Biochemist: The target is a RelE/StbE family mRNA interferase toxin from Candidatus Uhrbacteria: MDIVYQPMFLRRLKALTPTVQATVIAKVLLFADLKNHQTLGVHKLHGRLKDRYGFSVTPSIRIVFCYTTTKPREAHLLTVGPHDVYDT

The starting binder is this nanobody: QVQLVESGGGLVQAGGSLRLSCAASGYTDSIAIVGWFRQAPGKEREGVAAMRMDTDEELYADSVKGRFTISRDKGKNTVYLQMDSLKPEDTATYYCAAFVRLGPTKVRAQWGQGTQVTVSS

Backbone model:
Amino acid sequence: MDIVYQPMFLRRLKALTPTVQATVIAKVLLFADLKNHQTLGVHKLHGRLKDRYGFSVTPSIRIVFCYTTTKPREAHLLTVGPHDVYDT
Amino acid sequence: QVQLVESGGGLVQAGGSLRLSCAASGYTDSIAIVGWFRQAPGKEREGVAAMRMDTDEELYADSVKGRFTISRDKGKNTVYLQMDSLKPEDTATYYCAAFVRLGPTKVRAQWGQGTQVTVSS
Repeated sequence: MDIVYQPMFLRRLKALTPTVQATVIAKVLLFADLKNHQTLGVHKLHGRLKDRYGFSVTPSIRIVFCYTTTKPREAHLLTVGPHDVYDT
Repeated sequence: QVQLVESGGGLVQAGGSLRLSCAASGYTDSIAIVGWFRQAPGKEREGVAAMRMDTDEELYADSVKGRFTISRDKGKNTVYLQMDSLKPEDTATYYCAAFVRLGPTKVRAQWGQGTQVTVSS
């Protein structure tokens, strides 16, 4: 699955510590293979974030993304950061 | 396209060393990041080490810091994982993976087929 990263994702990624950045990069590599989505805990978000999905990178760091309707399907990485990224 | 092939796995006694290689072929100039992953039977695949190809920045999981070293040979399009002070818990299938740039904001993951590492006590 192809990954498209949004500017906000990159800005917030660069604001994380180097150790957390490494963990994010590793999790996104796993995420690009759909077979890993269940293990990563990929789940649909609700409320204001309907039509978006998330998964945890660390206990405190989350990624929010959406799928495209294209074939083959792509994932757009929207943001990354503390749990409150689900509020944006 | 990019293809990745791992080699260097095998059987080794605890305290021993192995060096894994990840040979890349195809459009290798488009490779942004190379990472090493491992998966033991019944466990989740986990990240072990990674390298940013534009900066040579090295990244490690806490469980392998001080024992494992990622490096590259720019002339051969090869990334290595030197594994020292091996423990039985390091037993796993080891995979290399790459983020390949497809455009300014687009990447694709490419995976090798894996190489087995078995550490006996």

How does it sit?

Structural biologist: Every structure and effect on binding here comes from computation, not experiment. With each chain numbered sequentially, the binder's CDR3 residues Thr105 and Val107 pair backbones with Tyr5 and Ile3 in a target strand. Framework residues Phe37 and Trp111 cover Leu29 and Leu30 on a target helix.

Biochemist: What does Val107→Met in CDR3 do?

Structural biologist: It is predicted to destabilize the complex. The backbone hydrogen bond to target Ile3 survives, but the longer side chain leaves Ile3 for Tyr5.

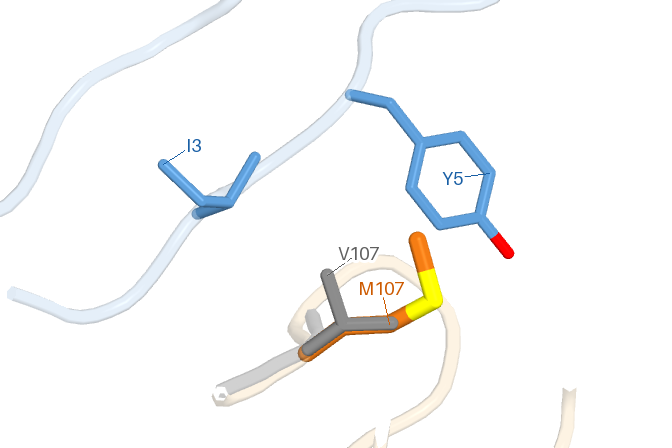
Val107→Met, with the old side chain gray, the new one orange, and target Ile3 and Tyr5 blue. Dashes in these pictures mark polar contacts in a single prediction; the text follows the consensus of the predictions, so the two can differ.

Biochemist: And an aromatic there, Val107→Tyr?

Structural biologist: Computed binding goes down. Tyrosine also trades target Ile3 for Tyr5, and binder Pro104 loses its backbone hydrogen bond to Tyr5, although Lys106 gains a salt bridge to target Asp2. Compact, branched valine seems to fit Ile3 better, and it stays.

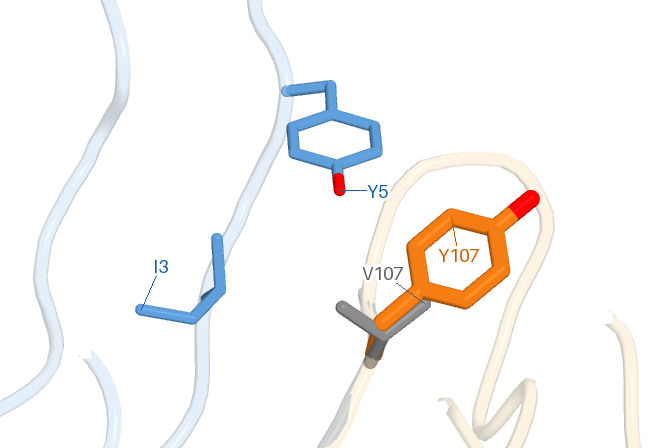
Val107→Tyr beside target Ile3 and Tyr5.

Biochemist: How does Leu59→Trp in CDR2 fare?

Structural biologist: This candidate underperforms in silico. Both side chains rest against target Ala22, and binder Lys106 gains a salt bridge to Asp2, so the contacts don't explain the decline.

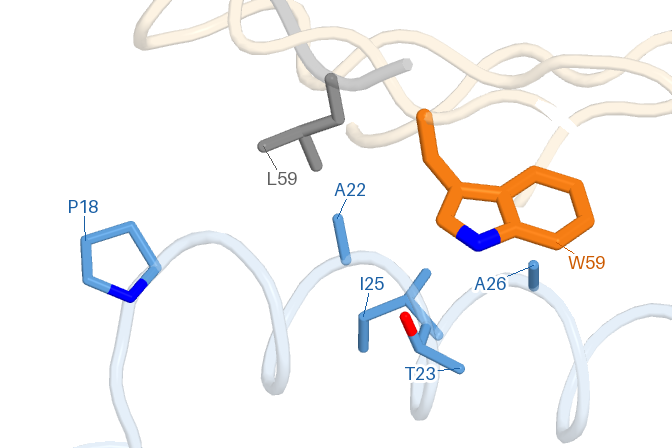
Leu59→Trp with target Ala22 and its neighbors.

Biochemist: What about Val100→Ile in CDR3?

Structural biologist: Computed binding is about the same. Neither residue keeps steady contact with the target.

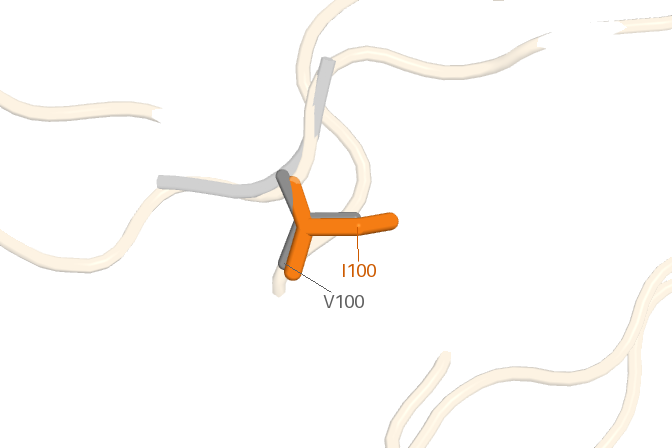
Val100→Ile, with no target residue close enough to draw.

Biochemist: And Leu102→Lys, in the same loop?

Structural biologist: Predicted affinity hardly moves. Lysine, like leucine, only grazes target Asp2, despite their opposite charges. The starting design remains the current lead.

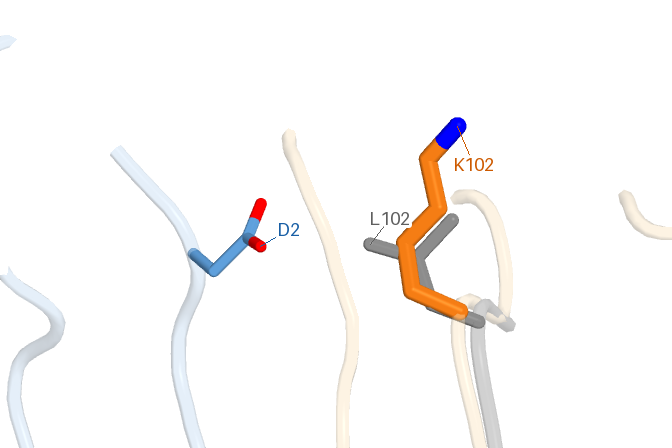
Leu102→Lys near target Asp2.

Biochemist: What happens with Thr105→Arg?

Structural biologist: The modelled interface improves, making this the current lead. Arginine keeps threonine's contacts with target Tyr5, adds a hydrogen bond to its backbone and reaches Pro7. That extra reach apparently outweighs losing binder Pro104's hydrogen bond to Tyr5.

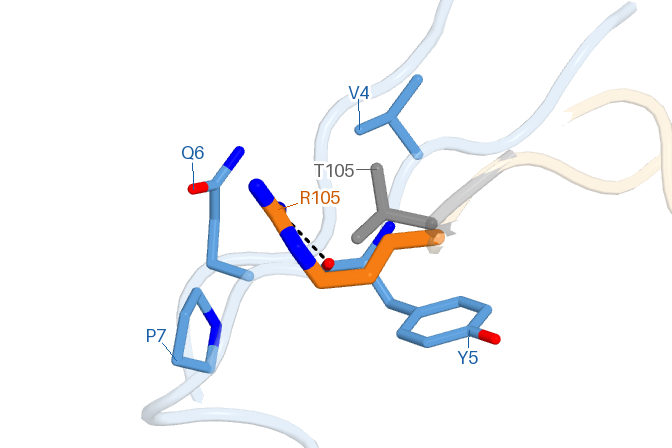
Thr105→Arg alongside target Val4, Tyr5, Gln6 and Pro7.

Biochemist: How about Asp29→Asn in CDR1?

Structural biologist: It performs much like the current lead in silico. The mutation removes a charge, but neither side chain engages the target consistently, and aspartate stays.

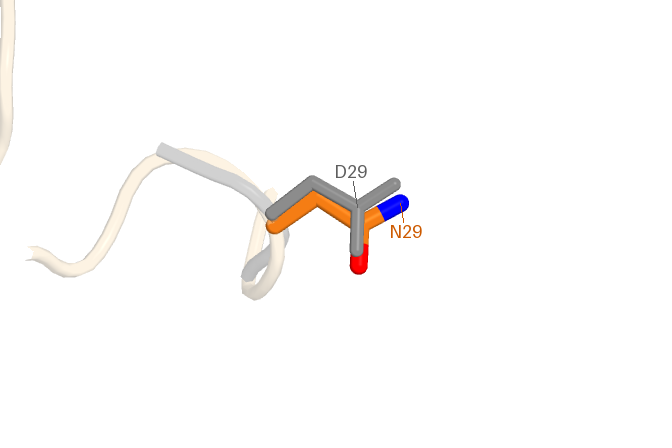
Asp29→Asn, with no target residue near enough to show.

Biochemist: What does Arg105→Tyr do?

Structural biologist: It is expected to reduce affinity. The ring lies against target Tyr5 and Leu10, and the backbone pairing holds. Arginine's extra hydrogen bond and Pro7 contact disappear, however, which may account for the decline.

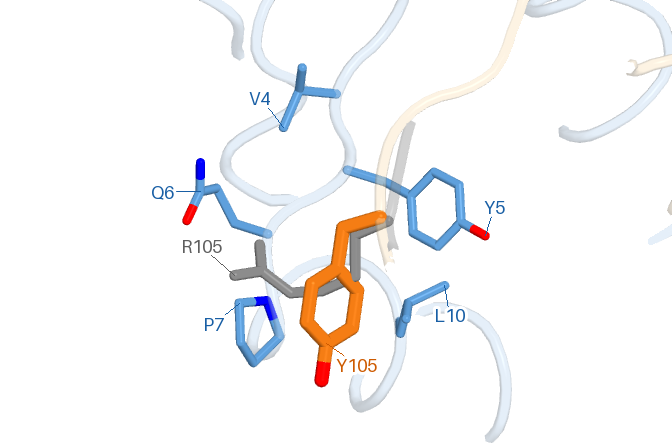
Arg105→Tyr with target residues including Tyr5, Pro7 and Leu10.

Biochemist: And next door, Pro104→Leu?

Structural biologist: Predicted stability is essentially unchanged. In the current lead this proline has no lasting target contact, and leucine finds none either, so proline stays.

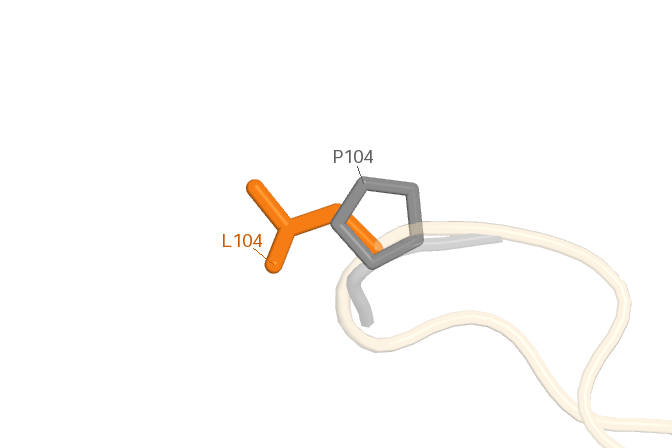
Pro104→Leu, with no target residue within drawing range.

Biochemist: What about Leu102→His?

Structural biologist: Computed binding stays level, and leucine is retained. Histidine merely brushes target Asp2, as leucine and lysine do, suggesting that this position contributes little.

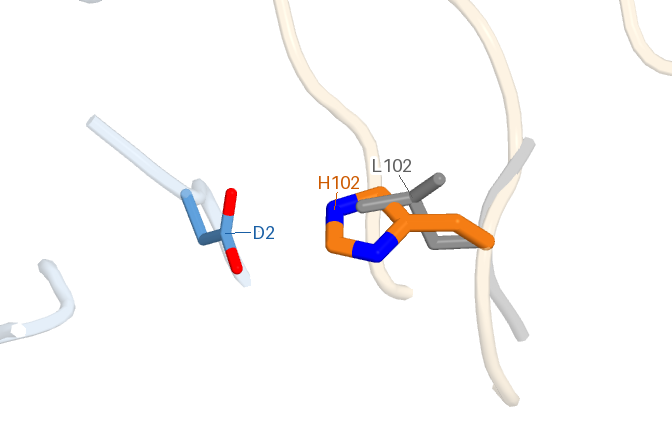
Leu102→His near target Asp2.

Biochemist: How does Arg105→Met compare?

Structural biologist: It roughly ties in silico, so arginine stays. Methionine lacks the extra hydrogen bond but touches target Tyr5, Gln6, Pro7 and Leu10. A positive charge therefore seems dispensable. What may matter is a long, flexible side chain reaching Pro7, which threonine and tyrosine both miss.

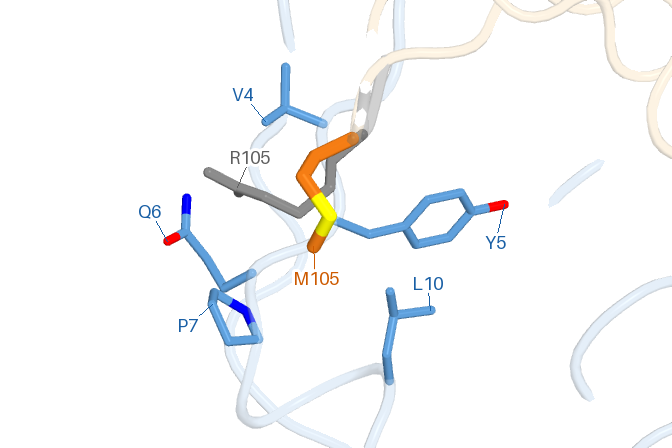
Arg105→Met with target Val4, Tyr5, Gln6, Pro7 and Leu10.

Biochemist: What happens with Phe99→Leu in CDR3?

Structural biologist: It is predicted to stabilize the complex and becomes the current lead. Leucine meets the same target residues, Val28 and Leu29, but contacts change elsewhere. Binder Arg52 gains a hydrogen bond to target Gln21 and contact with Ile25, and binder Ile33 reaches Ala26. Meanwhile, binder Phe37, Arg45 and Arg105 let go of Ala26, Leu30 and Pro7, respectively. Perhaps the smaller side chain lets the nanobody settle differently against the helix.

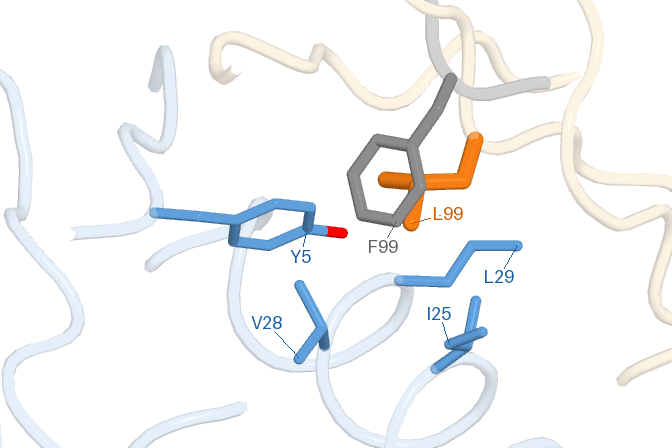
Phe99→Leu among target Tyr5, Ile25, Val28 and Leu29.

Biochemist: And Arg52→Tyr in CDR2?

Structural biologist: Computed binding goes up, and this candidate takes over as the current lead. Tyrosine preserves the hydrogen bond to target Gln21 and the Ile25 contact while also lying against Lys14. The pose shifts, and binder Glu57 exchanges a hydrogen bond with target Thr19 for a salt bridge with Lys14. A neutral ring plausibly suits that lysine better than another positive charge does.

Binder Phe37 and Arg45 also recover target Ala26 and Leu30, and Arg45 is no longer near the like charge of target Lys35, though binder Ile33 loses Ala26.

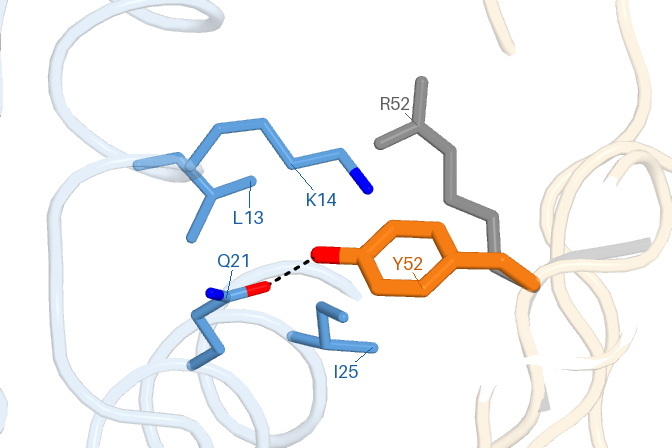
Arg52→Tyr with target Leu13, Lys14, Gln21 and Ile25, the old binder overlaid on the new pose.

Biochemist: What about an acid there, Tyr52→Asp?

Structural biologist: The modelled interface deteriorates sharply. Aspartate gives up target Lys14, Gln21 and Ile25 and scarcely reaches Ala22. The pose shifts, breaking binder Glu57's salt bridge and the contacts Phe37 and Arg45 had recovered. New contacts with target Thr19, Thr23 and Thr39 don't compensate. Aspartate is probably too short and polar to replace the ring.

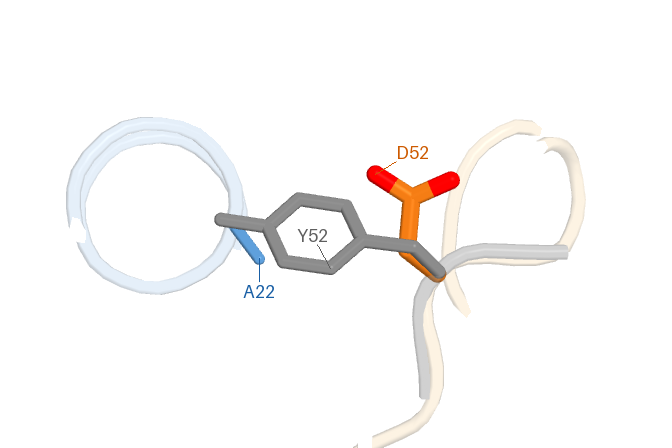
Tyr52→Asp near target Ala22, the old binder overlaid on the new pose.

Biochemist: How does Arg108→Lys in CDR3 fare?

Structural biologist: Expected affinity is about the same, and arginine stays. Its salt bridge and close packing with target Asp2 give way to a glancing contact, so that pairing appears nonessential.

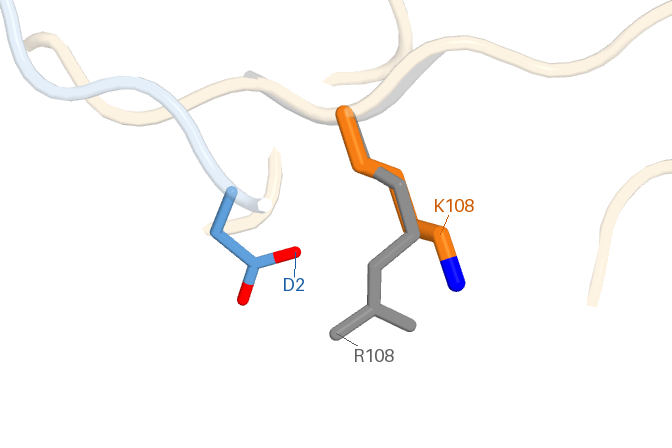
Arg108→Lys beside target Asp2.

Biochemist: And its neighbor, Ala109→Leu?

Structural biologist: Computed binding drops steeply. Alanine only skims target Leu29 and Ala32. Leucine presses against both, but binder Ala97 and Trp111 lose Leu29, and binder Glu44 loses target Thr39. The added bulk may wedge the surrounding surfaces apart.

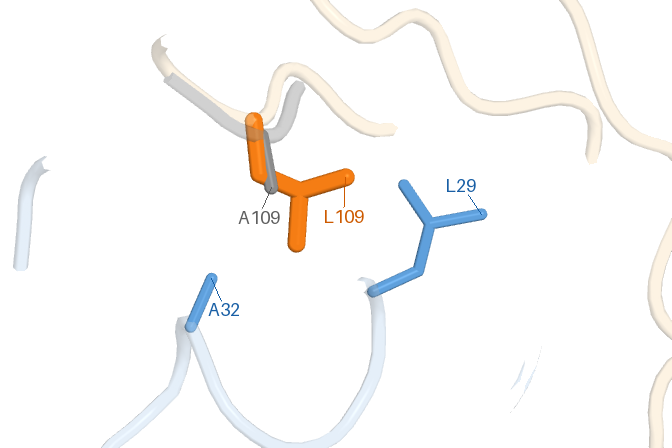
Ala109→Leu with target Leu29 and Ala32.

Biochemist: Which design comes out best overall?

Structural biologist: The one carrying Thr105→Arg, Phe99→Leu and Arg52→Tyr. It far outperforms the start in silico, and its interface is confidently predicted. Its sequence is: QVQLVESGGGLVQAGGSLRLSCAASGYTDSIAIVGWFRQAPGKEREGVAAMYMDTDEELYADSVKGRFTISRDKGKNTVYLQMDSLKPEDTATYYCAALVRLGPRKVRAQWGQGTQVTVSS

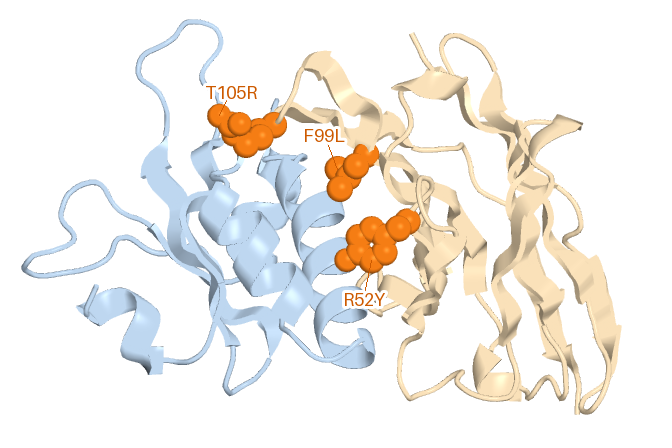
The whole final complex, target pale blue and binder pale orange, with side chains that differ from the start as orange spheres.

Biochemist: So what does this target want from a binder?

Structural biologist: Along its strand, the predictions favor backbone pairing with Ile3 and Tyr5, using a compact valine at binder position 107 and a long, flexible arginine or methionine at 105. Around target Leu29 and Leu30, they favor a hydrophobic surface built from binder Phe37, Ala97, Leu99 and Trp111, with a small residue at 109. Beside target Lys14, Gln21 and Ile25, they favor tyrosine at binder position 52, which both packs and hydrogen-bonds, while binder Glu57 pairs with the lysine.

The substitutions tried at binder positions 29, 100, 102, 104 and 108 make little computed difference. The predictions argue against methionine or tyrosine at 107, tyrosine at 105 and tryptophan at 59, and most strongly against aspartate at 52 and leucine at 109.